The target was a DUF1822 domain-containing protein from Cyanophyceae.

Target sequence: MSAVTLTDRQIWDELAKLLAPINIDRIATQHLEACNYTIRGYWDSNNKFYEEIALIHPICADLIGRSIGTNLTNNHPNSDWIKLKILLKADLSASKKDLVNDEEDDEIGELTLILDTNLKVIDENWSIDLESPFVIAKIQPN

Starting nanobody, numbered sequentially along the chain: QVQLQESGGGLVQAGGSLRLSCAASGNTSSIPSIGWYRQAPGKEREFVAAISVDGYTNYADSVKGRFTISRDNAKNTVYLQMNSLKPEDTAVYYCASNGGTYWGQGTQVTVSS

In silico complex, binder last:
């Protein structure tokens, strides 16, 4: 059987067209406002648990990836999804930090949103830079 | 949307046991961390226990040694086994997904002395 190759950009371009009505800044901001810029229950890459992570706003959101897929388990037909990977950065343009050099690291982390085929957000995943000056991790040890 | 439904609450005498379930429904690509929280009348909602995707667990000091959290990924369900229950464990128990965006409706646990 010959290898199947997906070298045609048409699928990826059509996905971008499907998502064009979605304002990434707006969807990310709505999500952040819904959680009051606070992540409850976060496990870092070393499996350390934080009861609460607060993000300093305002925050800029950049789409850095998109993917689609389907759940092929025999108990869940038609389980199609769209995934948006969004880079979160501090929005320093509106901050009193206009006296601070532009060379500061502004990265906060990544927000991955999972959408259904009606383009409704159905899930989220966070990957947060706990060393960012725009992230406040509240220590609630065991 | 991911929906979380708690079950297993009820009335139990001090020293007794209950097992709570948190069933997740909806279309997800992976099941994140799930946590249990509780709120007693007139008090703030407080953390009880959490379990990561990989099975790491964390417990509040007040329940450590008495409560055990576990998960069944095939059923998208997280369990909270509560042993040696005390009247101060009386509360509405909620489960929540990673990030605290999705919460269940709560299940009442009442421990009589």
């Amino acid at each position: 059987m010959s290898a199947v190759t997906l070298t045609d950009r048409q699928i990826w371009d059509e996905l971008a067209k499907l998502l064009a009505p979605i304002n990434i800044d707006r969807i990310a901001t709505q999500h952040l406002e819904a959680c009051n810029y606070t992540i409850r229950g976060y496990w870092d890459s070393n499996n350390k648990f934080y009861e609460e992570i607060a993000l300093i706003h305002p925050i800029c959101a950049d789409l850095i990836g998109r993917s689609i897929g389907t759940n092929l388990t025999n108990n869940h037909p038609n389980s199609d999804w769209i995934k948006l990977k969004i880079l979160l950065k501090a929005d320093l343009s509106a901050s009193k930090k206009d006296l601070v050099n532009d060379e500061e690291d502004d990265e906060i982390g990544e927000l991955t949103l999972i959408l259904d085929t009606n383009l409704k957000v159905i899930d989220e995943n966070w990957s947060i830079d706990l060393e960012s000056p725009f992230v406040i991790a509240k220590i609630q040890p065991n | 949307q991911v929906q979380l439904q708690e079950s297993g609450g009820g009335l139990v005498q001090a020293g007794g046991s209950l097992r709570l379930s948190c069933a997740a429904s909806g279309n997800t690509s992976s099941i994140p961390s799930i946590g249990w929280y509780r709120q007693a009348p007139g008090k703030e909602r407080e953390f009880v226990a959490a379990i990561s995707v990989d099975g790491y667990t964390n417990y509040a000091d007040s329940v450590k040694g008495r409560f055990t959290i576990s998960r069944d990924n095939a059923k998208n369900t997280v369990y909270l086994q509560m042993n040696s229950l005390k009247p101060e464990d009386t509360a509405v128990y909620y489960c929540a997904s990673n990030g605290g965006t999705y919460w269940g409706q709560g299940t009442q646990v009442t421990v009589s002395s």

No binding measurements entered this account; every structure and outcome was a prediction.

## Design 1: T28I/S29Y/S52N

Once T28I/S29Y/S52N was introduced, the nanobody became a far tighter predicted binder. In CDR1, Ser29 had lacked a stable contact, whereas Tyr29 lay against the target's Trp81 and Ile114 and hydrogen-bonded to Lys83, a setting suited to an aromatic ring with a polar tip. In CDR2, Asn52 kept the serine's contact with target Trp43 and added a hydrogen bond to Asn47. Position 28 remained peripheral. Elsewhere, binder Asn27 reached target Asn78, and binder Gly99 gained a backbone hydrogen bond with Gly41. No single substitution could be credited, and all three entered the reference, the best design so far.

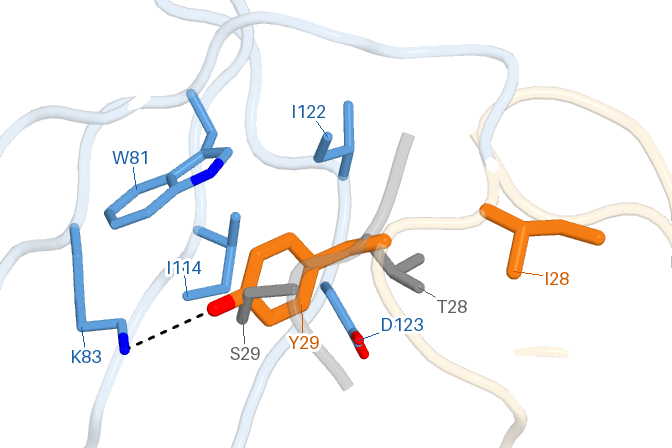
S29Y and T28I near target Trp81, Lys83 and Ile114, with old side chains in gray, new ones in orange and target residues in blue. In every panel, a dashed line is a polar contact in that particular model; the description keeps to bonds found in a majority of the models.

## Design 2: Y29N

The next design, Y29N, was predicted to bind about as tightly as the reference. Asn29 kept none of the tyrosine's contacts with target Trp81, Ile114 and Lys83, and binder Asn27 left Asn78. The contacts did not explain why these losses cost so little. Tyr29 was retained.

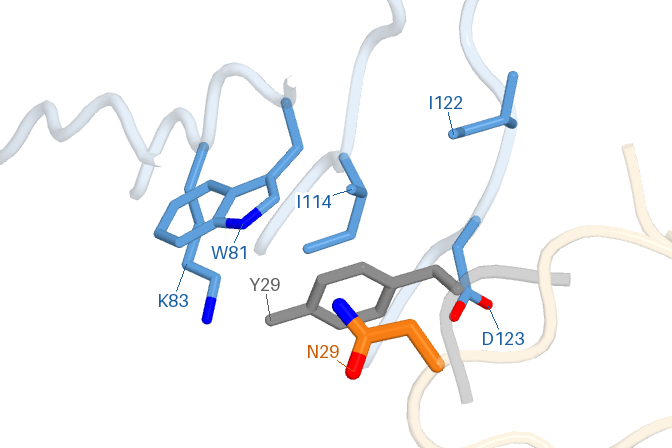
Y29N beside target Trp81, Lys83 and Ile114.

## Design 3: S30W/S33M/A50T

For the S30W/S33M/A50T variant, predicted affinity declined. Ser30 had only grazed target Asp123, while Trp30 reached Thr112, Ile114 and Asn125. Met33 made fuller contact with target Trp43, and Thr50, like the alanine, lay against Trp43 and Phe49. However, binder Tyr29 lost its contact with Trp81, possibly displaced by its bulky new neighbour. The design was discarded.

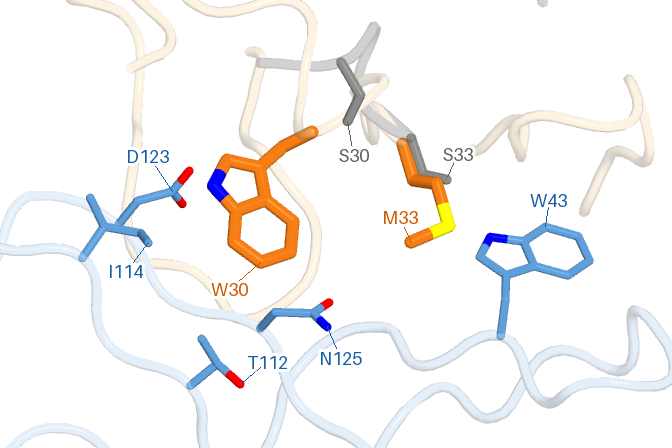
S30W and S33M near target Trp43, Thr112, Ile114 and Asn125, with the old binder laid onto the new pose.

## Design 4: Y29F/V53T/N58P

With Y29F/V53T/N58P, the nanobody became a much weaker predicted binder and could not be placed reliably on the target. Phenylalanine lacked the hydroxyl that had bonded to target Lys83, although design 2 had tolerated losing that bond. Val53 had made no lasting contact. Proline may have distorted the backbone where Asn58 had met target Phe49. The reference was kept.

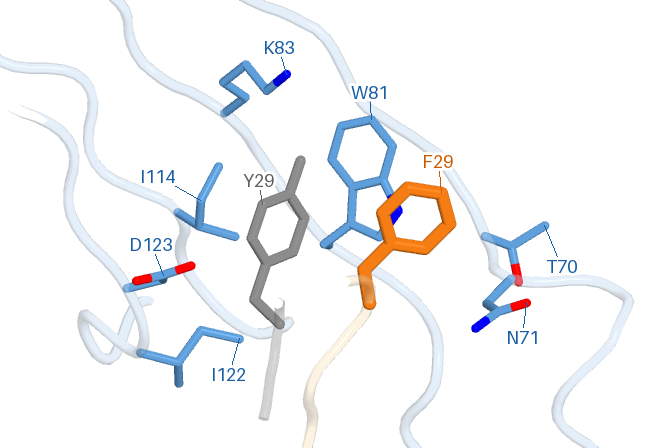
Y29F near target Trp81, Lys83 and Ile114.

## Design 5: Y29S/P32R

The design carrying Y29S/P32R was predicted to bind far more loosely than the reference, with no dependable binding geometry. Serine removed the ring that had rested on target Trp81 and Ile114. Pro32 had no persistent contact, but exchanging it for a long, charged arginine may have unsettled CDR1. Neither substitution was kept.

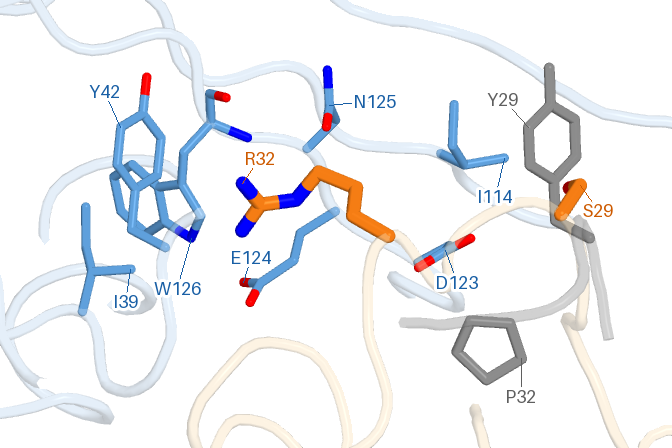
Y29S and P32R laid onto the reference pose, near target Ile114, Asp123, Glu124 and Trp126.

## Design 6: Y29Q/N52Y

For the Y29Q/N52Y variant, predicted affinity fell sharply, and the binder's placement was uncertain. Gln29 replaced the aromatic ring in CDR1, while Tyr52 put a large ring where a compact amide had met target Trp43 and Asn47. Since another amide had been tolerated at position 29, crowding at position 52 seemed the likelier cause. The reference stood.

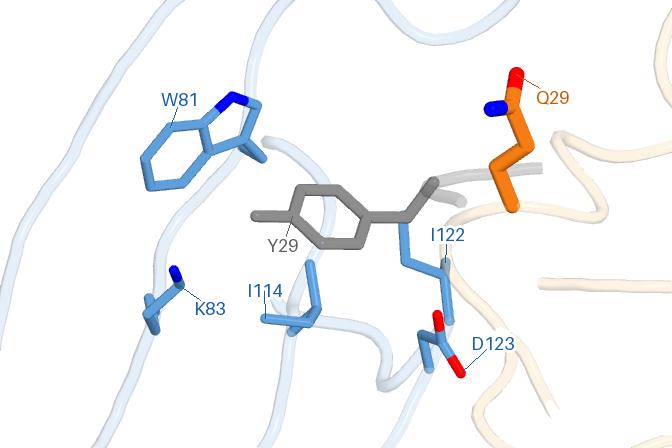
Y29Q laid onto the reference pose, beside target Trp81, Lys83 and Ile114.

## Design 7: Y29S/Y56D

Once Y29S/Y56D was introduced, predicted binding became far weaker, and no trustworthy complex emerged. Besides the loss of the Tyr29 ring, CDR2 lost Tyr56, which had covered target Trp43 and Asn47. A charged aspartate, costly to strip of water, may have suited that tryptophan surface poorly. The pair was rejected.

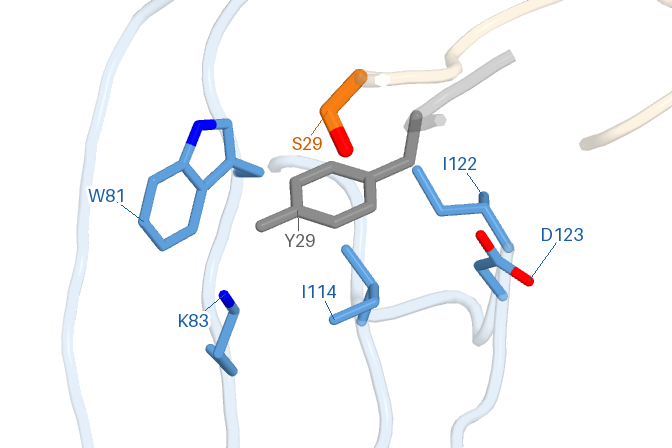
Y29S near target Trp81, Lys83 and Ile114.

## Design 8: S33G/N52G/Y56L

The S33G/N52G/Y56L design was a far looser predicted binder than the reference and had no well-defined position. All three original residues had faced target Trp43, Ser33 only marginally. Gly52 could not supply the side-chain hydrogen bond to target Asn47, Leu56 offered no polar group, and the glycines may also have loosened the loops. None was carried forward.

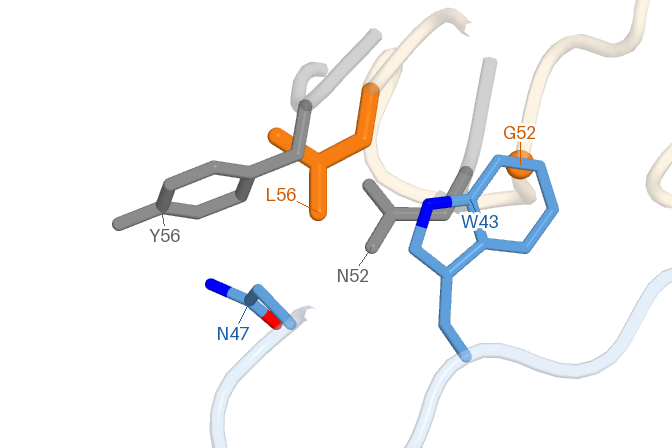
Y56L and N52G beside target Trp43 and Asn47.

## Design 9: Y29S/Y56N/N58A

For the Y29S/Y56N/N58A variant, predicted affinity held roughly steady. Ser29 gave up the tyrosine's contacts and merely brushed target Asn71, and binder Asn27 lost Asn78. Asn56, however, preserved contact with target Trp43 and Asn47 and added a hydrogen bond to the latter, while Ala58 touched Trp43 as well as Phe49. Gains in CDR2 may have offset losses in CDR1. The reference was unchanged, but the comparison with design 7 suggested that position 56 accepted a neutral amide more readily than an acid.

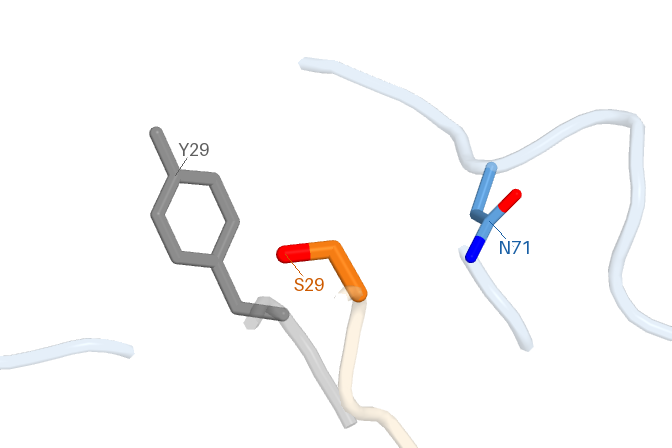
Y29S near target Asn71, with the old binder laid onto the new pose.

## Design 10: Y29V/T57K/G100W

With Y29V/T57K/G100W, the nanobody became a weaker predicted binder, and its pose shifted. Val29 held none of the tyrosine's contacts, and Lys57, like the threonine, only skimmed target Trp43. In CDR3, the backbone hydrogen bond between Gly100 and target Arg40 gave way to one from the Trp100 backbone to Glu124. Binder Asn27 also lost Asn78 and Ile122. Tryptophan may have been too bulky for the close backbone pairing that glycine allowed. The design was set aside.

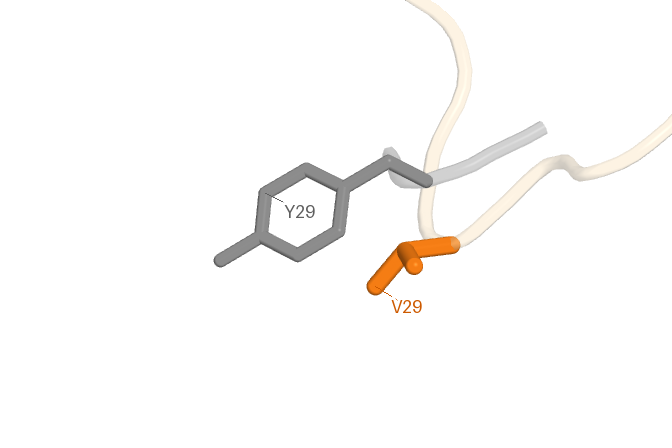
Y29V, with the old binder laid onto the new pose and no target residue close enough to be drawn.

## Design 11: Y102W

Evaluated alone, Y102W gave a tighter predicted binder than the reference. In CDR3, Tyr102 had hydrogen-bonded to the backbone of target Ile122, whereas Trp102 spread across Val121, Ile122, Asp123 and Glu124. Binder Gln1 gained contact with Ile122, while Asn27 lost Asn78. The broader indole probably buried enough of this target segment to outweigh the lost hydrogen bond. This design became the reference.

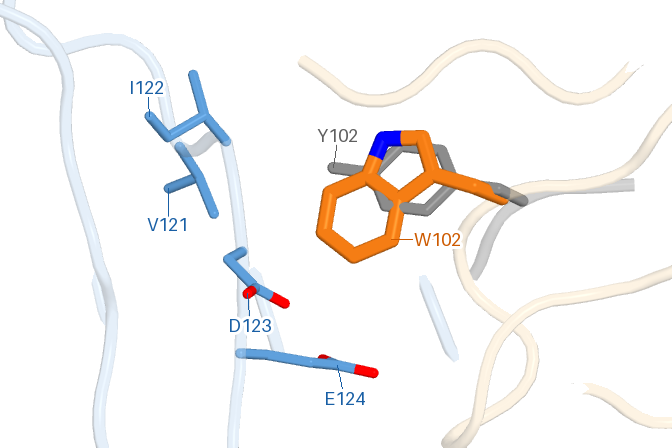
Y102W beside target Val121, Ile122, Asp123 and Glu124.

## Design 12: I51Y/T101S

For the I51Y/T101S variant, predicted affinity declined steeply, and the complex could not be modelled with confidence. Ile51 had scarcely met target Trp43, but this position usually points into the nanobody core, where tyrosine may not have fitted. Serine retained the hydroxyl with which Thr101 had bonded to target Glu124, though not the methyl that may have oriented it. Both substitutions were dropped.

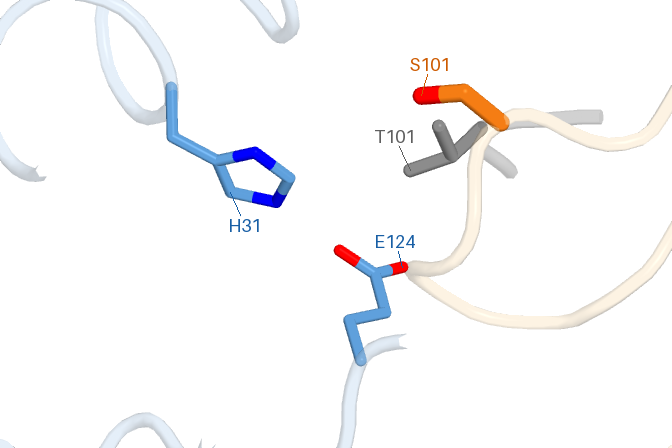
T101S laid onto the reference pose, near target His31 and Glu124.

## Design 13: Y29S

Once Y29S was introduced alone, the nanobody became a weaker predicted binder. In this reference, Tyr29 contacted target Asp123 as well as Trp81, Ile114 and Lys83. Ser29 held none of these, and binder Ser30 lost its hydrogen bond to Asp123. Tyrosine was kept, although the neutral results of designs 2 and 9 suggested that its value depended on the replacement and the surrounding sequence.

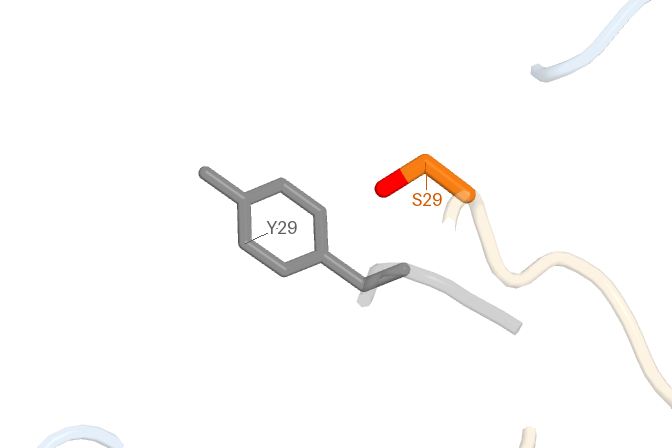
Y29S, with the old binder laid onto the new pose and no target residue near enough to be shown.

## Design 14: I28L/N58A

The design carrying I28L/N58A was predicted to bind more tightly than the reference. Neither isoleucine nor leucine at position 28 engaged the target consistently, Ala58 rested on target Phe49 as the asparagine had, and binder Gln1 lost Ile122. The contacts therefore did not explain the gain, though a methyl group may have suited the phenyl ring better than a polar amide. Both substitutions entered the reference.

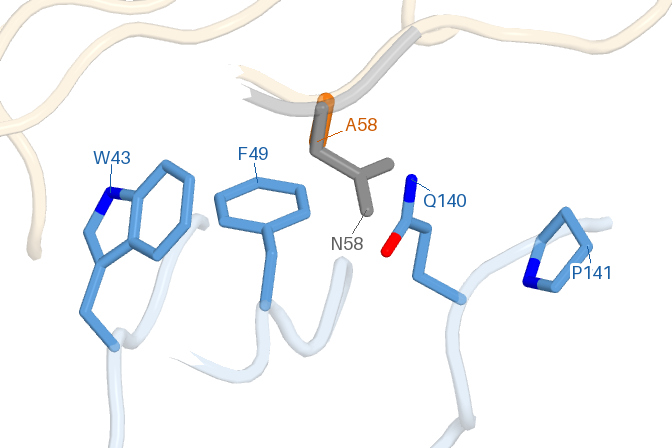
N58A near target Trp43, Phe49, Gln140 and Pro141.

## Design 15: Y29F/N52P/N98D

For the Y29F/N52P/N98D variant, predicted affinity dropped greatly, and no reliable pose was found. Phe29 could not hydrogen-bond to target Lys83, nor Pro52 to Asn47, and proline may have strained CDR2. Asn98 in CDR3 had lightly touched target Arg40, Gly41, Trp43, Phe49 and Glu124, so aspartate risked burying a charge near aromatic rings and another acid. These effects could not be separated, and the reference was retained.

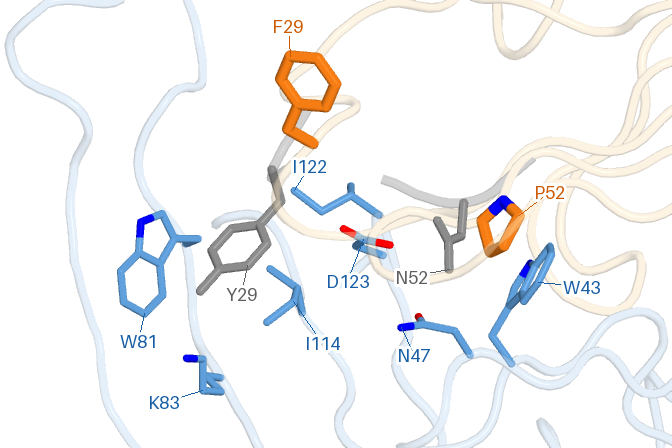
Y29F and N52P laid onto the reference pose, near target Trp43, Asn47, Trp81 and Lys83.

## What the predictions favored

The best design overall was design 14, which differed from the start by T28L/S29Y/S52N/N58A/Y102W. It was predicted to bind far more tightly, through a confidently modelled interface.

Final sequence: QVQLQESGGGLVQAGGSLRLSCAASGNLYSIPSIGWYRQAPGKEREFVAAINVDGYTAYADSVKGRFTISRDNAKNTVYLQMNSLKPEDTAVYYCASNGGTWWGQGTQVTVSS

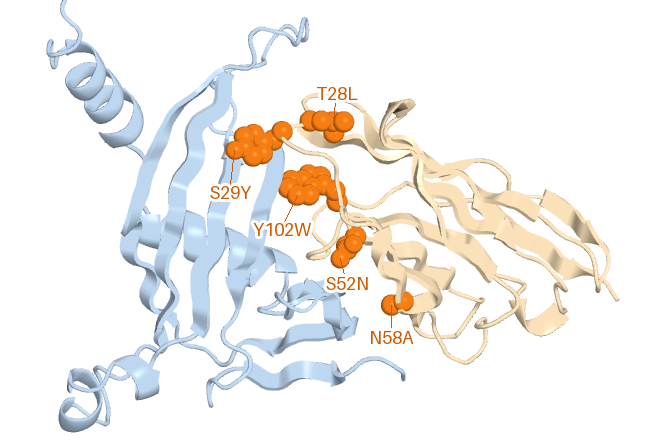
The final complex, with the target in pale blue, the binder in pale orange and side chains that differ from the start as orange spheres.

In CDR3, the predictions favored Gly99 and Gly100 for backbone pairing with the target's Arg40 and Gly41, Thr101 for its hydrogen bond to Glu124, and a broad aromatic Trp102 over Val121 to Glu124. Y102W was the only gain traced to a single substitution. From the framework, Tyr37 and Trp103 flanked target Arg40, and Phe47 met Phe49 and Glu51.

Around target Trp43, Asn47 and Phe49, the predictions favored neutral CDR2 side chains: a compact hydrogen-bonding Asn52, tyrosine or possibly asparagine at 56, and small alanines at 50 and 58. In CDR1, they favored Tyr29 against target Trp81, Ile114 and Lys83, although asparagine was tolerated in an earlier background, together with a small Ser30 bonded to Asp123.

The predictions argued against serine at 29 in the Trp102 background. They also disfavored designs with added bulk at 30, 51, 52 or 100, proline at 52 or 58, glycine at 33 and 52, or new charges at 32, 56 or 98, although each of these was tested only in combination with other substitutions.